# Fitting a helical minibinder to EngB

On one helix of EngB, a probable GTP-binding protein from bacteria, a phenylalanine offers its ring to an approaching binder. Hydrophobic neighbors surround it, and acidic side chains lie close by.

The target sequence: MNFNNVTFERSFGISSQLPPSTLPEVAFAGRSNVGKSSMLNALFGRKSLAKVSQKPGKTSTINFFATEGARFVDLPGYGYARVAKSEKGRWAELIEGYFNQDRNFALVVSLVDIRHEAQQLDLNMINFLMEAGLPFAVVLTKADKLSRNQQNKQVSVLRRQLALPEDVPMLVTSSEKREGFDALRKLITQACEG

The starting minibinder, 85 residues long: SSREKFKEKIKEARELIKKMKKVKKEIEKVGEKNPELYNELRKELIKLAAKLFAALFKDFNEEEKQILKDLAEELKEYREILENQ

The two are predicted to dock like this:
């Protein structure tokens, strides 16, 4: 799979507007401040293909990117403290709407900030993925903010707090240093190609 | 009342968990013998799980958030029970 040829397709504000699933899909989920856009840009070898959400109150969207053989689904971030109630309801409807469709769910990448304890919404997302029987991996972001010893400690702590089975991948990444993405690209390629 | 509405949400969540358990048992019975039915049951399981997740995510006050935390723990216990069957 060629991650350098990924192009932006479209943003969708309503899940009923999503096109039919004609490719393996890799979805990305996480809290709004987890660094998802930066991680996507690092994954794709780009500077600004994925845009950073700048303010509370902006309309949540599902963003589609594609390359030959795969579609990447950027789900809206969750957990904004200052987001309007209607926007939180829209977020829930977008997520439910995406997963309720007949789609090729090849992998869900759940992003978690390595610096913090597991948050309830991250636990809720992980529990959803496990109960749904969806294939998933956990990607820890912002590793450059911690020393190597702190990173190793947090990997162990978060695996325990998220109650992850041993066979669920947990990868450490730094978008700032562009580290950890070779392993992530390999995981994604395997999930899409079988 | 707000409390009564939240009790209904918890009841609905528990009913969804029960439905998910039944669907998982049907998936085990079907296995690979009927690929079309297996795929339909998998879609139903994802649908039920997504509905449960969406119900747990909606904006709640601090009291409701604590109950959501307790419900998330119940989901972990439910999964363990299914794995031991």
């Amino acid at each position: 799979m060629n991650f350098n040829n990924v192009t932006f397709e479209r943003s969708f504000g309503i899940s009923s507007q999503l096109p039919p699933s004609t490719l393996p899909e890799v979805a990305f989920a996480g809290r709004s401040n987890v660094g998802k856009s930066s991680m996507l840009n690092a994954l794709f070898g780009r500077k600004s293909l994925a845009k950073v959400s700048q303010k509370p109150g902006k309309t949540s969207t599902i963003n589609f990117f594609a390359t030959e053989g795969a579609r990447f689904v950027d789900l809206p971030g969750y957990g904004y403290a200052r987001v309007a109630k209607s926007e939180k309801g829209r977020w829930a409807e977008l997520i439910e709407g995406y997963f309720n469709q007949d789609r090729n769910f090849a992998l869900v990448v759940s992003l978690v900030d390595i610096r913090h304890e597991a948050q309830q919404l991250d636990l809720n997302m992980i529990n959803f993925l496990m109960e749904a029987g969806l294939p998933f991996a956990v990607v820890l972001t912002k590793a450059d903010k911690l020393s190597r010893n702190q990173q190793n400690k947090q990997v162990s702590v978060l695996r325990r707090q998220l109650a992850l089975p041993e066979d669920v991948p947990m990868l450490v990444t730094s978008s700032e240093k562009r580290e950890g993405f070779d392993a992530l690209r390999k995981l994604i390629t395997q999930a899409c190609e079988g | 009342s707000s409390r009564e509405k939240f009790k209904e949400k918890i009841k609905e969540a528990r009913e969804l968990i029960k439905k998910m358990k039944k669907v998982k048992k049907e998936i085990e019975k079907v296995g690979e013998k009927n690929p079309e039915l297996y795929n339909e049951l998998r879609k139903e399981l994802i649908k039920l799980a997504a509905k449960l997740f969406a119900a747990l995510f909606k904006d709640f006050n601090e009291e409701e958030k604590q109950i959501l935390k307790d419900l998330a723990e119940e989901l972990k216990e439910y999964r363990e029970i299914l794995e031991n069957q």

That phenylalanine is EngB's F128, and the binder's second helix covers it with A49, A50 and F53. To either side, binder I46 meets target F99, F105 and L134, while binder F57 meets target Y78, W91 and L121.

Each mutant is built on the running best and compared with it. All structures and binding effects here come from computation rather than experiment.

## F57N + A72T

In silico, F57N + A72T should raise affinity for EngB, and it becomes the running best. The smaller N57 keeps target W91 and L121 but loses Y78. On helix 3, T72 only grazes the target, as the alanine did. Elsewhere, binder R42 gains a hydrogen bond to the backbone of target A132, and the binder's L56 backbone gains one to target N124. These may contribute, though neither replacement can be credited alone.

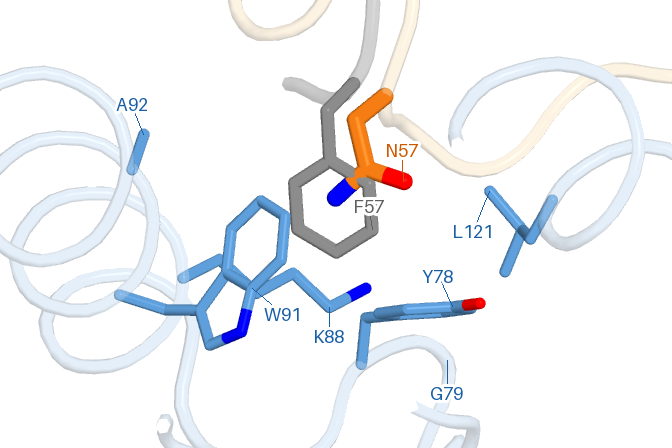
F57N beside target Y78, W91 and L121, with the old side chain in gray, the new one in orange and target residues in blue. Dashes in these pictures mark polar contacts in a single prediction; only those that persist from model to model count as bonds in the text.

## K58Y

With K58Y, predicted binding moves upward, so the tyrosine is carried forward. This loop position goes from no lasting contact to brushing target K88. Binder K51 gains a salt bridge to target E96, while binder D59 loses its bridge to K88. Removing a positive charge near a target lysine may be what helps.

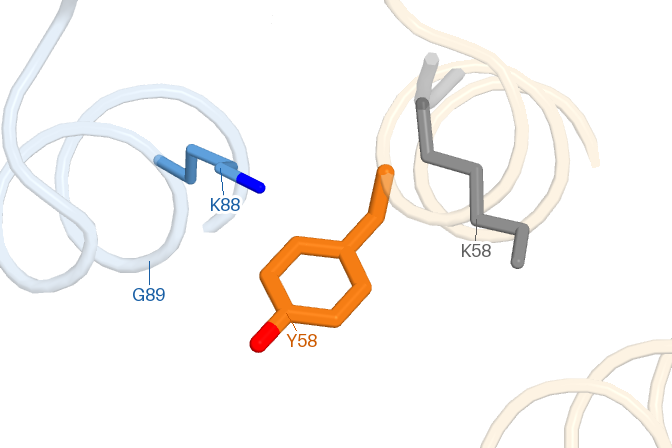
K58Y with target K88 and G89.

## L48A + N57F + N61D + E63K

Judged against the running best, this mutant's modelled hold is far firmer, and all four replacements are kept. The restored F57 lies against target Y78, W91 and A92, whereas N57 touched W91 and L121. The other three positions make no stable contact before or after. The binder also shifts, and its K9 forms a salt bridge with target E96. A ring plausibly suits those aromatic neighbors, but the first mutant improved while losing it, so F57 need not explain the gain.

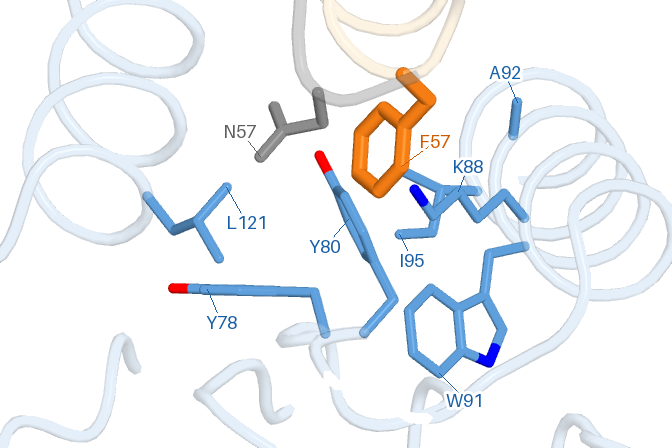
N57F among target Y78, W91, A92 and L121.

## F53I

F53I is predicted to be affinity-lowering and is set aside. On helix 2, F53 spans target I95, N124, M125 and F128, of which isoleucine reaches only M125 and F128. The shorter, branched side chain probably cannot fill the space the ring occupies.

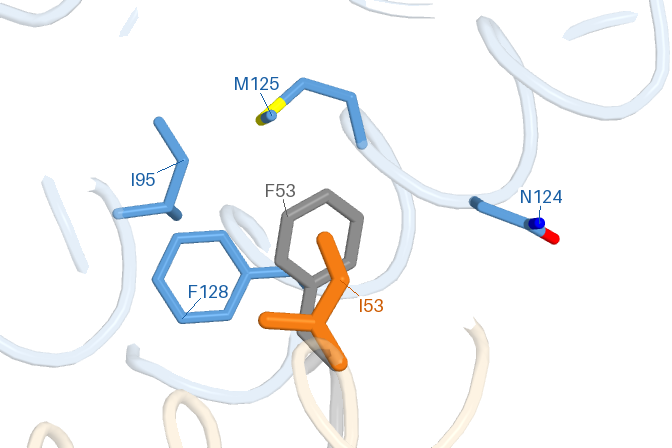
F53I facing target I95, N124, M125 and F128.

## A49I + F53V

Applied to the running best, A49I + F53V is expected to strongly disfavor binding. Binder position 49 loses target F128 and A132, keeping only E131. V53 retains target F128 and picks up N127, but gives up I95, N124 and M125. The binder moves, perhaps because adding bulk at one turn and removing it at the next unseats the helix.

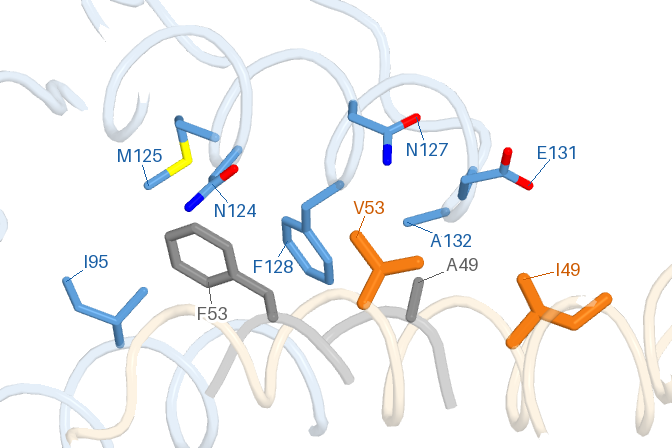
A49I and F53V with target I95, M125, F128, E131 and A132.

## A49V + A50V + K51H + A54Y

All told, this mutant is computed to bind much more weakly. V49 keeps the alanine's partners, V50 adds target F99, and Y54 adds target A92. However, H51 loses the salt bridge to target E96, and binder L45, I46 and F53 each lose some packing. Larger side chains may prop helix 2 away from the surface even while making new contacts.

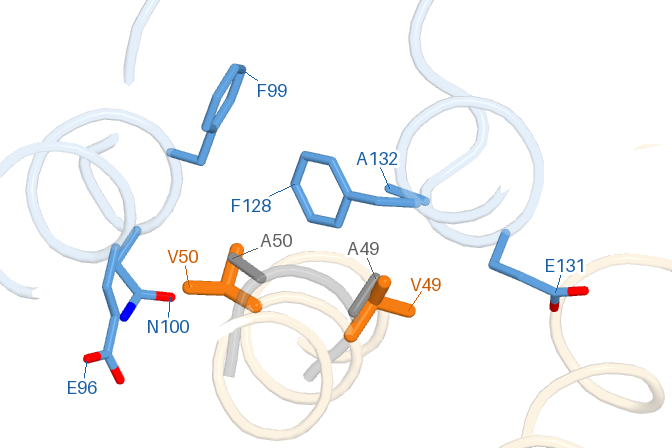
A49V and A50V near target E96, F99, F128 and A132.

## K9R + A50W + F57V + R79M

In silico, these replacements should lower affinity sharply. No reliable bound arrangement emerges, so only the old contacts offer clues. Binder A50 sits against target E96 and F128, where tryptophan probably lacks room, and valine removes the ring of F57. The links from binder K9 and R79 to target E96 and E131 are also at stake.

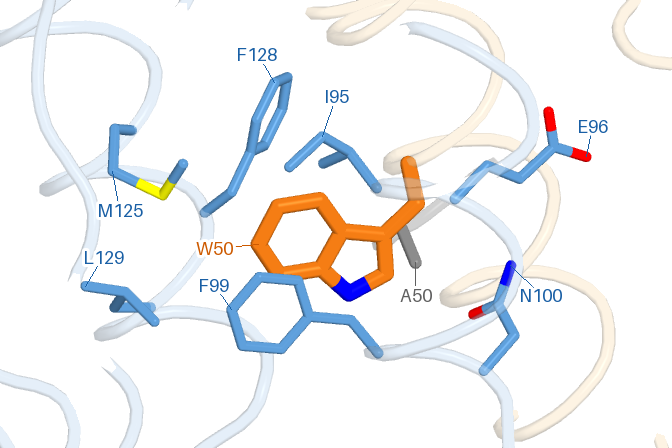
A50W amid target E96, F99 and F128.

## A49E + K69V

For A49E + K69V, predicted binding heads steeply downward, and the binder cannot be placed with confidence. On helix 3, K69 has no lasting target contact, whereas A49 nestles against target F128, E131 and A132. A glutamate there would likely bury a negative charge beside another one.

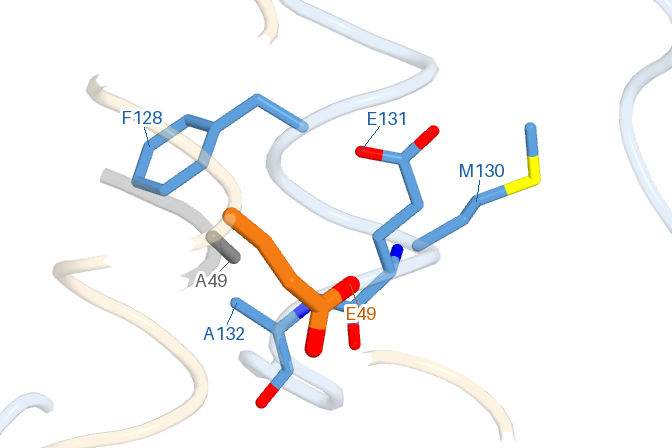
A49E, laid onto the earlier design's pose, with target F128, E131 and A132.

## A49E + Y58G

Compared with the running best, this mutant's computed hold is far looser, again without a trustworthy pose. Glycine removes the Y58 ring, which in the running best rests on target G89 and A92. A49E recurs with a different partner and a similar result, which makes it the main suspect, although it is never tested alone.

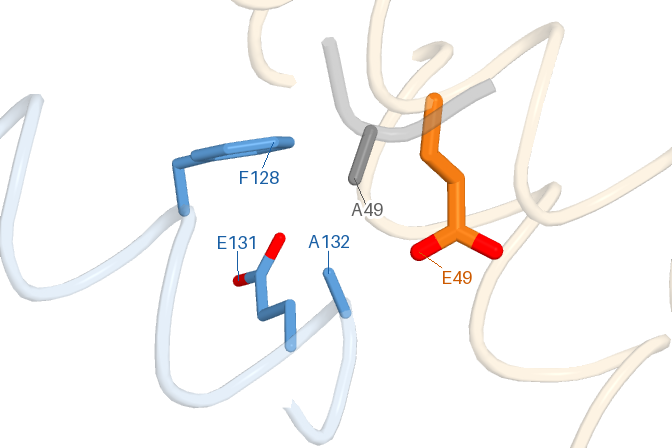
A49E next to target F128, E131 and A132.

## I46F + K51N + F57M + R79M

This combination is predicted to be strongly affinity-lowering, and its placement is uncertain. Phenylalanine may overfill the spot where I46 meets target F99, F105 and L134, and neutral N51 cannot form a salt bridge with target E96. The methionines replace the ring beside target W91 and the positive charge beside target E131, so several causes are possible.

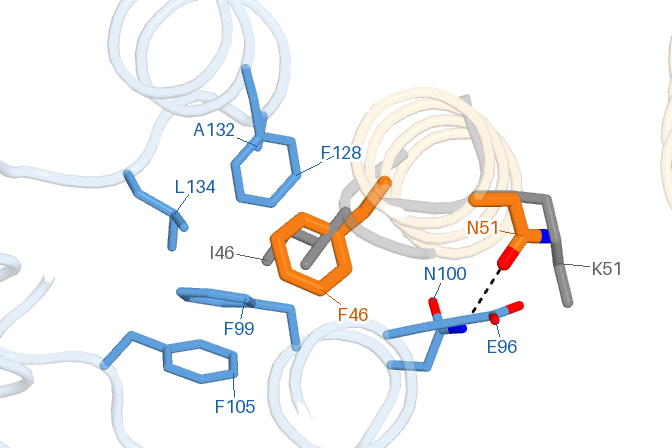
I46F and K51N with target E96, F99, F105 and L134.

## L45N + A54D

Made on the running best, L45N + A54D heavily disfavors modelled binding. Binder position 45 loses target A132, position 54 loses target E96, and binder F57 slips off target A92. Asparagine is a poor substitute for a hydrophobic leucine, and the aspartate is probably repelled by E96.

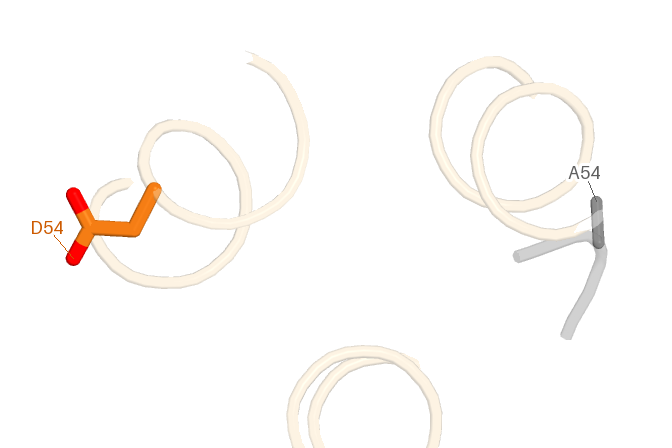
A54D, with the old binder laid onto the new pose and no target residue near enough to draw.

## L45Y + I46F + A50I + R79H

Overall, this mutant is expected to bind much more weakly. Y45 and H79 both hydrogen-bond to the backbone of target E131, and I50 adds target F99 and N100. Yet F46 loses target F99 and F105, binder K43 loses its salt bridge to target D102, and binder K47 leaves N100. The new contacts apparently do not make up for those displaced.

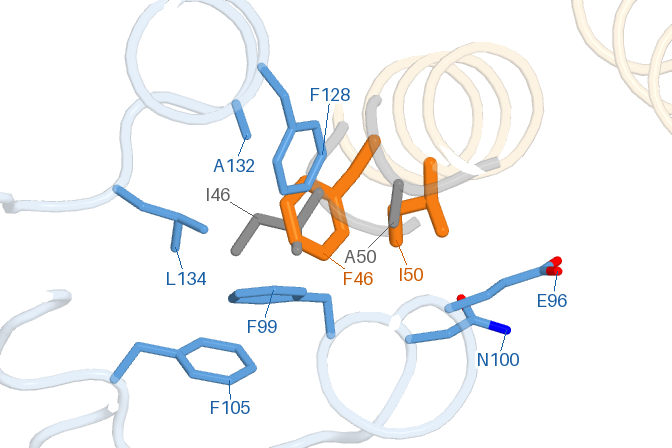
I46F and A50I among target F99, N100, F105, F128 and L134.

## A54L + R79K

In silico, A54L + R79K should lower affinity. L54 adds target I95, while K79 gains a salt bridge to target E131 and a hydrogen bond to the backbone of target M130. Meanwhile, binder F53 loses target I95 and N124, suggesting that the leucine crowds the ring out of its place.

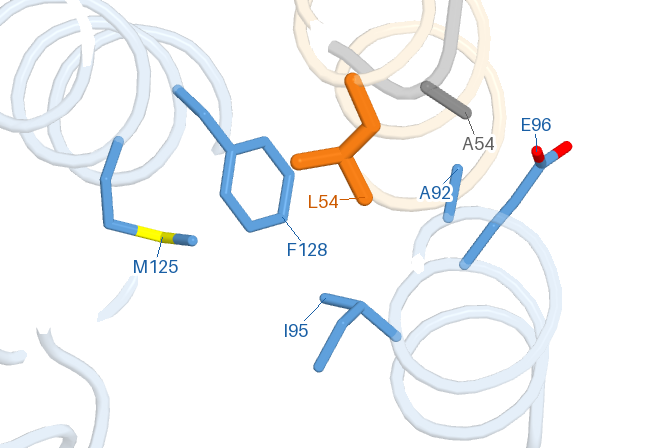
A54L beside target A92, I95 and E96.

## L45M + I46M

With L45M + I46M, the predicted direction for binding is downward. M45 merely skims target A132, where leucine made firm contact, and M46 keeps target F105 and L134 but loses F99. Methionine is hydrophobic too, so shape or added flexibility is the likelier problem.

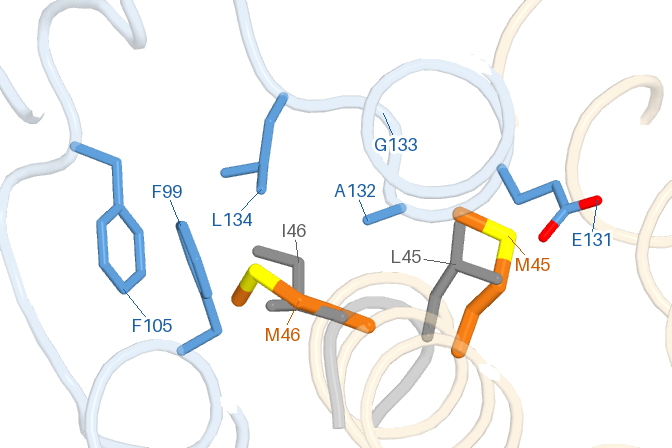
L45M and I46M with target F99, F105, A132 and L134.

## R3K + Y58E + K69V + T72V

Set against the running best, this mutant's modelled grip is far looser. E58 keeps target A92 but loses G89, and V72 only brushes target E131, against which T72 rests. Binder positions 3 and 69 have no stable contact either way. Binder K43, A49 and A54 also lose some packing, but these modest changes do not readily explain so large a drop.

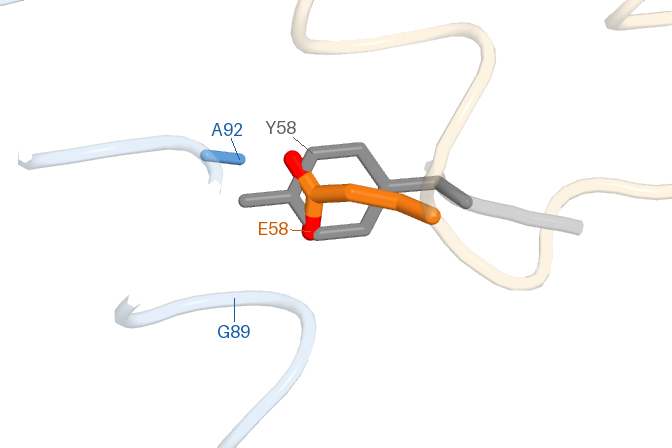
Y58E near target G89 and A92.

## What EngB wants from a binder

The best design is the third mutant, which differs from the start by L48A + K58Y + N61D + E63K + A72T and is predicted to bind far better.

Its sequence: SSREKFKEKIKEARELIKKMKKVKKEIEKVGEKNPELYNELRKELIKAAAKLFAALFYDFDEKEKQILKDLTEELKEYREILENQ

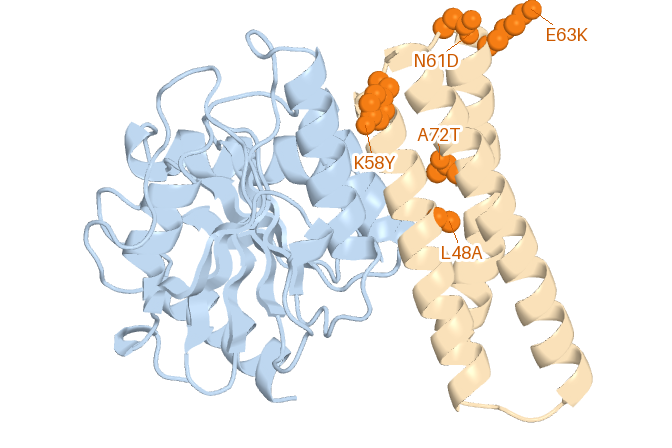
The final complex, with EngB in pale blue, the binder in pale orange and side chains that differ from the start as orange spheres.

The predictions favor a helix that lies close against target F128, with small residues at binder positions 49, 50 and 54 and well-fitted hydrophobic side chains around them. Single replacements give the clearest evidence, favoring phenylalanine over isoleucine at 53 and tyrosine over lysine at 58. Combined replacements suggest keeping binder L45 against target A132, and binder I46 against target F99, F105 and L134. Binder F57 fits beside target Y78 and W91, though its own contribution is never isolated.

Around this core, the best model pairs opposite charges: binder K9 and K51 with target E96, binder K43 with target D102, and binder D59 with target K85. The predictions argue against acidic residues at binder positions 49 and 54, a smaller side chain at 53, and extra bulk at 46, 49, 50 or 54, even when that bulk brings new contacts.